Design review of a minibinder against an anti-sigma factor antagonist

The target is an anti-sigma factor antagonist from Micromonosporaceae: MELLLSSEQGHDCTIVAVTGDLDLSTSHQLRRRLQTAIEEGARQVVVDLGGVGFMDSSALGMLVVTFKQLRNLGGRLCLAAPRGITRTVIEITAVDKAIDVYDTVAEAEASAAGR

The starting design is an 80-residue minibinder: GLSAADYDRMYDEQVAFHRERFADIRRVIELEREIEALRRAGPGGNRPEIEALRAEAMPLARWLRRPFAERLDRFLRQAQ

Modelled complex:
């Protein structure tokens, strides 16, 4: 399965939209895209999970490391629009206790504007 | 600070931790899928079956969440 990734500039943030299944074999693509964004200066990052139909927890491990990296740079990572199985995995792994999760991309963008 | 290689190492460690628990996470996902299918098939009519599935899923999810939360807290508190 191929992952579809797009990046765009939102209000004071970078939005990385993900479509497809996030598992060990595909999460490297998302990791690479996030690293590129950070290298280019992104500091407020929204990962839009609205197009993600399945996620294994290894992908969340990658997002946690990226969250720590951005925090160390004075930035922030948050998650937007997780649905179904993805939301369940975020809850089981307690990621929602550390990384802000928003129901919509618009809400996530609004949180970045106040930073 | 931390180098790119440090973050690569942290990534591998997180993946290993998650994969060690993958079967239990998959079981919770399977139970949640079964609950959802029963709800679609007959809203309100499958309550005993749904409650039985929840009785298995809830303790497993709570048991999983605690070590994940503890590891996550420890990982994020570390300066390195």
């Amino acid at each position: 399965m191929e992952l579809l990734l797009s990046s765009e500039q939102g209000h004071d943030c970078t939005i990385v939209a993900v479509t497809g299944d996030l598992d060990l074999s595909t999460s490297h693509q998302l990791r690479r895209r996030l690293q590129t964004a950070i290298e280019e200066g992104a500091r407020q990052v929204v990962v839009d999970l609205g197009g993600v139909g399945f996620m294994d927890s290894s992908a969340l491990g990658m997002l946690v490391v990226t969250f720590k990296q951005l925090r160390n740079l004075g930035g922030r990572l948050c998650l937007a629009a997780p649905r179904g199985i993805t939301r369940t995995v975020i809850e089981i792994t307690a990621v929602d206790k550390a990384i802000d999760v928003y129901d919509t991309v618009a809400e996530a963008e609004a949180s970045a504007a106040g930073r | 600070g931390l180098s790119a290689a440090d973050y690569d190492r942290m990534y591998d460690e997180q993946v290993a931790f998650h994969r060690e628990r993958f079967a239990d996470i998959r079981r919770v996902i399977e139970l949640e899928r079964e609950i959802e299918a029963l709800r679609r098939a007959g809203p309100g009519g499958n309550r005993p079956e749904i409650e039985a599935l929840r009785a298995e899923a809830m303790p497993l999810a709570r048991w999983l969440r605690r070590p994940f939360a503890e590891r996550l807290d420890r990982f994020l508190r570390q300066a390195q």

All structures and binding effects described here are computed, not measured.

The site is mostly helical, with nonpolar stretches around target residues M62, V64 and V65 and around I85, V89 and I92, alongside charged residues such as R31, K68 and D96. The binder meets it with two helices. The first runs from Y7, against target V65, past target S57 to I29 and R33, against target I85. The second runs from L64, against target I92, to F75 and L76, near target F67 and K68. Each round makes one swap in the running best, which is initially the starting design.

Round 1. The L64F variant is predicted to be a far worse binder than the running best. Binder L64, on the second helix, rests against target I92, whereas the phenylalanine variant cannot be placed reliably on the target. A rigid aromatic ring may fit poorly in a space that suits the smaller leucine.

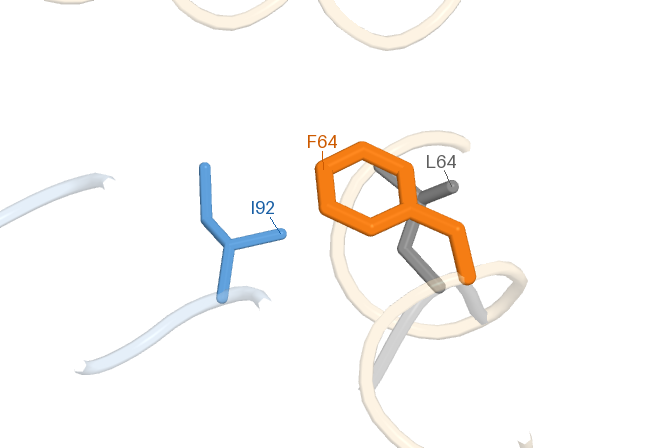
L64F is overlaid on the earlier pose beside target I92, with the old side chain in gray, the new one in orange and the target residue in blue. Here and below, any dashes link polar atoms that lie close in one sampled model; the description keeps to bonds found in a majority of the models.

Round 2. Introduced into the running best, I29P produces a large predicted loss in binding. Binder I29, on the first helix, lies against target I85 and V89, and no dependable binding mode emerges with proline. Proline offers less nonpolar reach and lacks the backbone NH that a helix uses for hydrogen bonding, so both packing and helix shape may suffer.

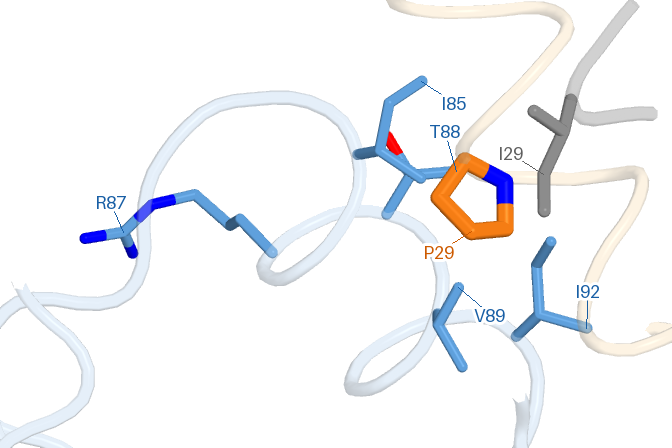
I29P is superimposed on the earlier pose near target I85, T88, V89 and I92.

Round 3. F75S appears highly detrimental to modelled binding. Late in the second helix, binder F75 covers target V64, V65 and K68, and its backbone hydrogen-bonds to that lysine. The serine variant's placement is uncertain. Serine has the same backbone groups, so the likelier cost is the loss of a broad hydrophobic surface over the valines.

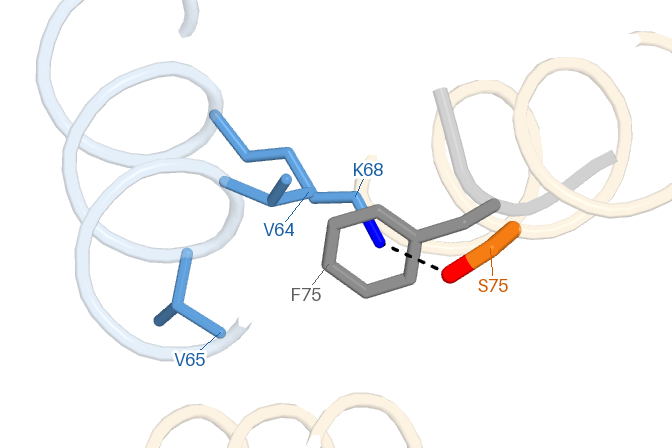
F75S is shown with target V64, V65 and K68.

Round 4. R65L leaves the binder's predicted hold on the target far looser. From the second helix, binder R65 forms a salt bridge with target D96, hydrogen-bonds to the backbone of target E91 and leans on target A94 and K97. Leucine can supply neither polar interaction, which may be why the variant finds no convincing position.

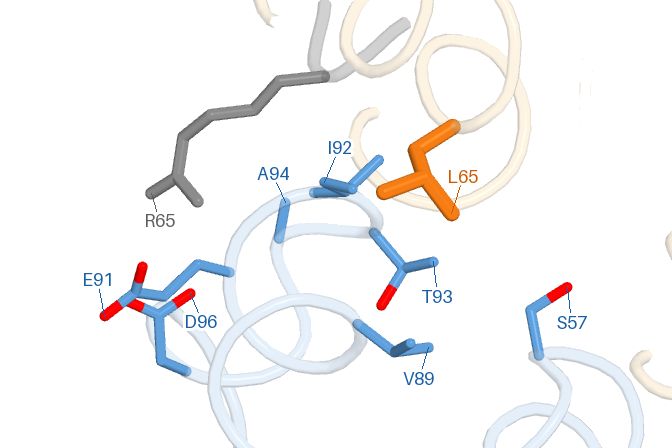
R65L is laid onto the earlier pose among target residues including E91, A94 and D96.

Round 5. The I29Y variant is computed to bind worse than the running best. Tyrosine keeps the contact with target I85 but trades target V89 for T88. Farther along the helix, binder H18 loses a hydrogen bond to target S57 and its contact with target T93. The larger ring seems unable to sit where isoleucine does and may displace the helix. The starting design remains the running best.

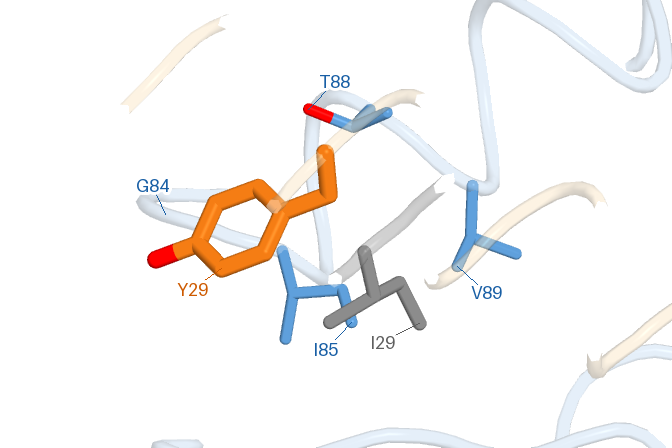
I29Y is shown with target G84, I85, T88 and V89.

Round 6. R19D produces a predicted gain in binding and is carried forward. On the binder's first helix, the arginine lies against target L24, while the aspartate instead hydrogen-bonds to target S57. A short acceptor plausibly suits that serine's hydroxyl. The binder's N-terminal contacts also shift: L2 reaches target Q69, Y11 leaves target R31, and Y7 exchanges target Q69 and N72 for R31 and the M62 backbone. The new bond to the serine may therefore be only part of the explanation.

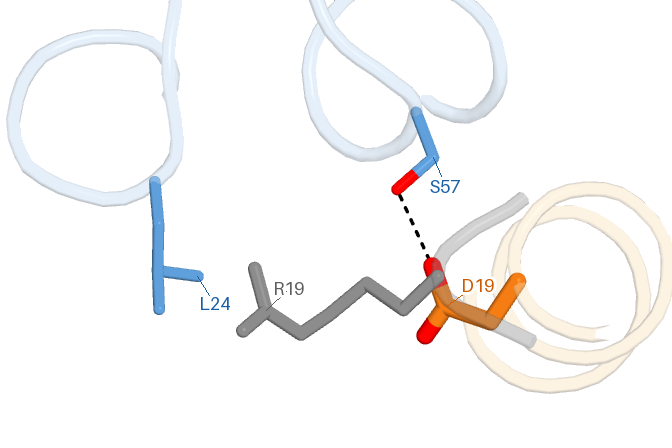
R19D is shown with target L24 and S57.

Round 7. H18I appears beneficial to computed binding and joins R19D in the running best. Binder H18, on the first helix, touches target S57, L60 and T93, and isoleucine keeps the S57 and L60 contacts. An aliphatic side chain may be a better partner for that leucine than a polar imidazole is. The N-terminal shift of round 6 also reverses, returning binder Y7 to target Q69 and N72 and binder Y11 to target R31.

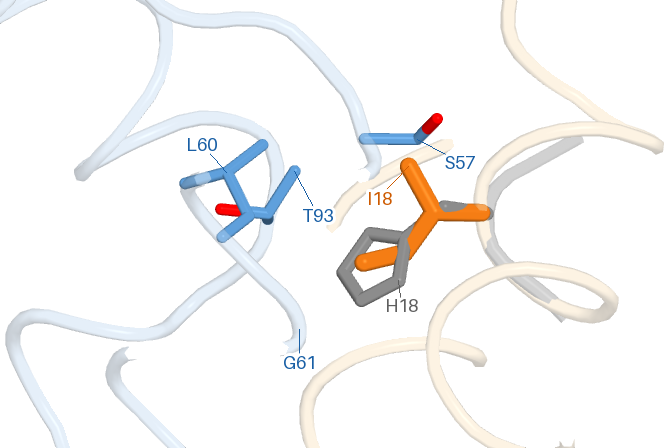
H18I is shown with target S57, L60, G61 and T93.

Round 8. Y11M leaves the modelled hold on the target much looser. Binder Y11, on the first helix, spans target R31, S58, G61 and M62, but the methionine variant yields no trustworthy complex. Glycine leaves a flat patch on a helix, which a broad ring probably covers better than a narrow, flexible chain.

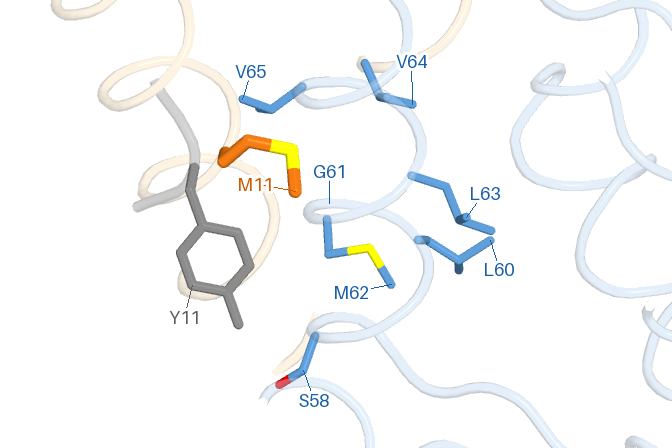
Y11M is overlaid on the earlier pose near target S58, G61, M62 and V65.

Round 9. The F68I variant is expected to bind far worse than the running best. Binder F68 sits against target T93 from the second helix, and with isoleucine the binder's position becomes uncertain. The shorter, beta-branched side chain may fail to fill the space that the ring occupies.

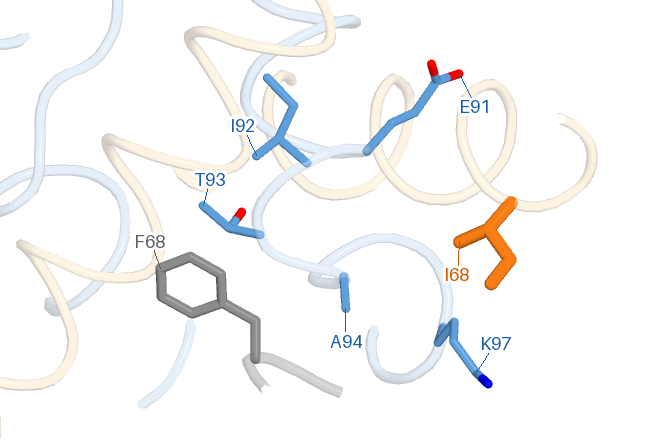
F68I is superimposed on the earlier pose with target E91, I92, T93, A94 and K97.

Round 10. Introduced into the running best, L64Y produces a large computed loss in binding. Binder L64 is seated against target I92, which tyrosine only grazes. Together with round 1, this suggests that aromatic rings are the wrong shape for this position. Binder L2, Y7 and Y11 rearrange just as in round 6, so that shift alone does not signal a better design.

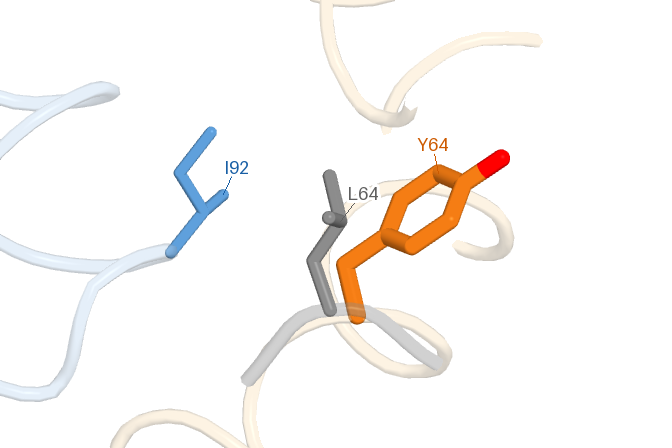
L64Y is shown beside target I92.

Round 11. L72A appears strongly detrimental to predicted binding. Binder L72, on the second helix, bridges target V64, A94 and V95, and the alanine variant has no reliable placement. Trimming the side chain to a methyl group probably leaves a gap between these nonpolar residues.

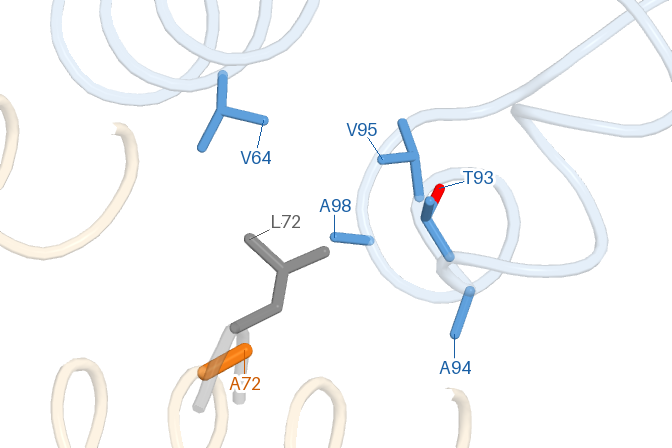
L72A is shown with target V64, T93, A94, V95 and A98.

Round 12. Q78R leaves the predicted hold on the target tighter and is kept alongside R19D and H18I. In the binder's C-terminal loop, both residues make a backbone hydrogen bond to target K68. Arginine also brings a positive charge near that lysine, which would ordinarily be unfavorable. Elsewhere, binder L2 gains target Q69, binder Y7 trades target N72 for R31 and the M62 backbone, and binder Y11 and L76 lose packing against target R31 and R71, respectively. These contacts do not clearly explain the gain.

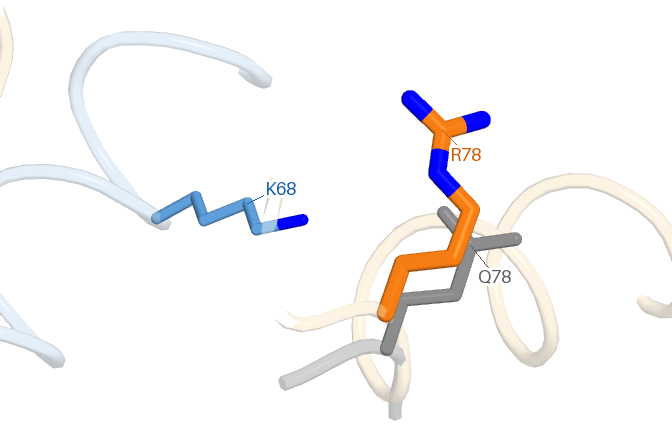
Q78R is shown beside target K68.

Round 13. The F68I variant, now made with binder R78 present, is again predicted to be a far worse binder than the running best. Phenylalanine still meets target T93, and isoleucine again gives no dependable complex. The same result in both backgrounds strengthens the inference that the ring's size or shape matters.

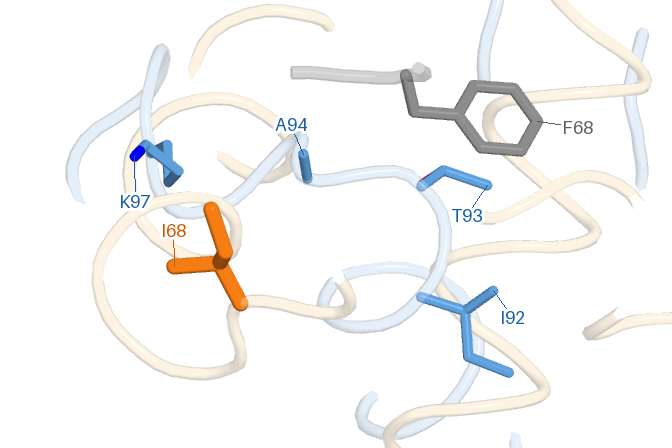
F68I is laid onto the earlier pose with target I92, T93, A94 and K97.

Round 14. Q14F produces a large loss in modelled binding. Binder Q14, on the first helix, touches target V64, while phenylalanine reaches target L60 and G61 as well. Binder F75 picks up target V65, but binder I25 loses target I92. The added bulk may disturb how the helices sit, though the contacts do not account for so large a loss.

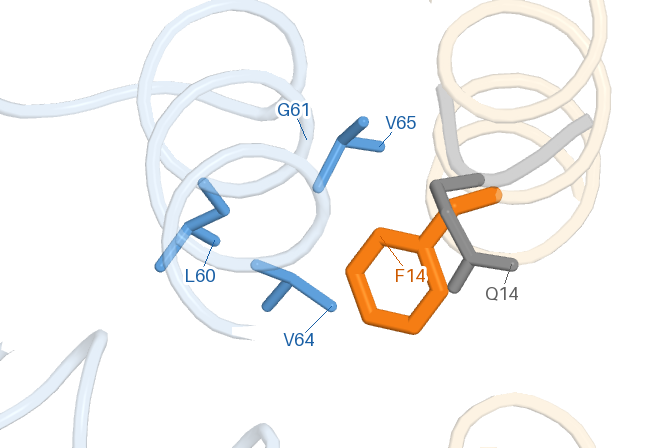
Q14F is shown with target L60, G61, V64 and V65.

Round 15. R77S appears to make little difference to predicted binding and is not carried forward. At the end of the binder's second helix, neither arginine nor serine makes lasting contact with the target, which probably explains the tolerance.

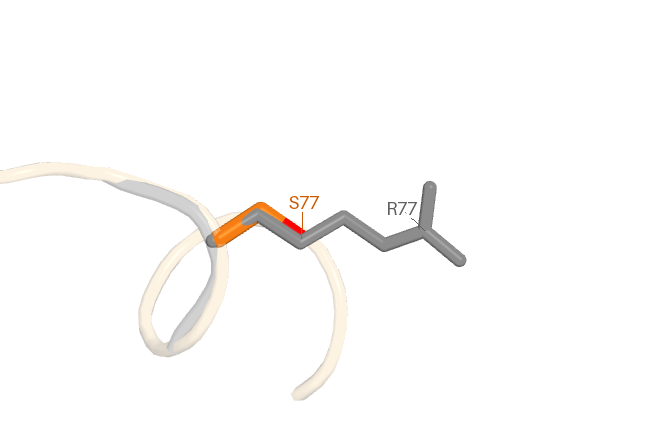
R77S is shown with no target residue near enough to be drawn.

Round 16. I29F leaves the computed hold on the target far looser. Phenylalanine retains target I85 but, like tyrosine, loses the contact that binder I29 makes with target V89. A compact branched side chain seems best able to meet both. The contacts do not settle why this loss is larger than that of tyrosine, which is tested in a different background.

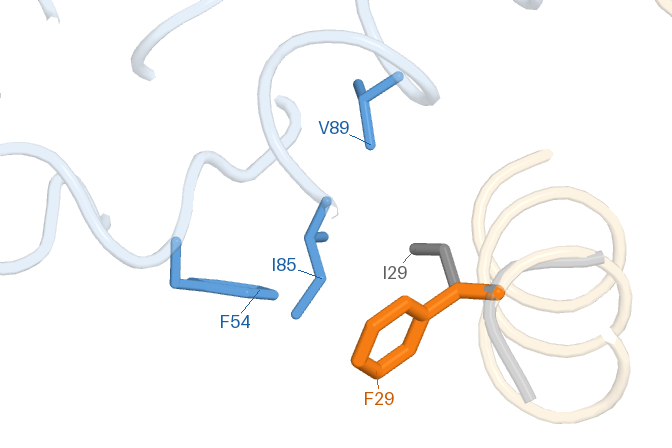
I29F is shown with target F54, I85 and V89.

The best design overall is R19D+H18I+Q78R, which has a confidently modelled interface and is predicted to bind far better than the start: GLSAADYDRMYDEQVAFIDERFADIRRVIELEREIEALRRAGPGGNRPEIEALRAEAMPLARWLRRPFAERLDRFLRRAQ

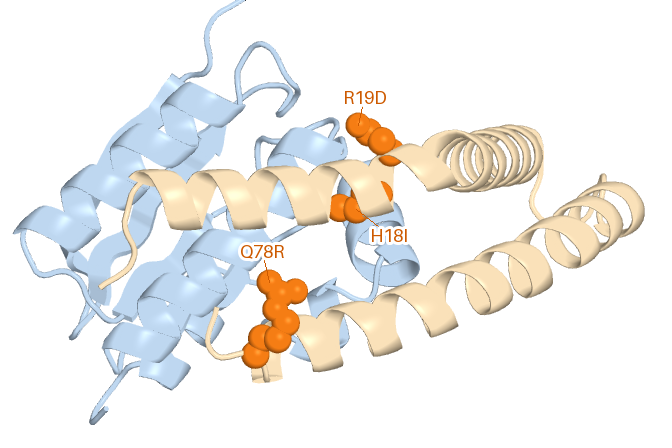
The final complex is shown with the target in pale blue, the binder in pale orange and the side chains of R19D+H18I+Q78R as orange spheres.

For this target, the predictions favor hydrophobic side chains closely matched in shape to each patch. They prefer aliphatic residues at binder I29, against target I85 and V89, at binder L64, against target I92, and at binder L72, across target V64, A94 and V95. They prefer aromatic rings at binder Y11, over target G61 and M62, at binder F68, against target T93, and at binder F75, beside target V64 and K68.

Among polar contacts, they favor binder R65 for target D96 and the E91 backbone, and binder D19 for target S57, with the nonpolar I18 next to it. Binder R78 is favored for reasons that remain unclear, and position 77 tolerates serine. On the binder, the predictions argue against rings at 14, 29 and 64, proline at 29, replacing the rings at 11, 68 and 75, shortening L72, and making R65 nonpolar.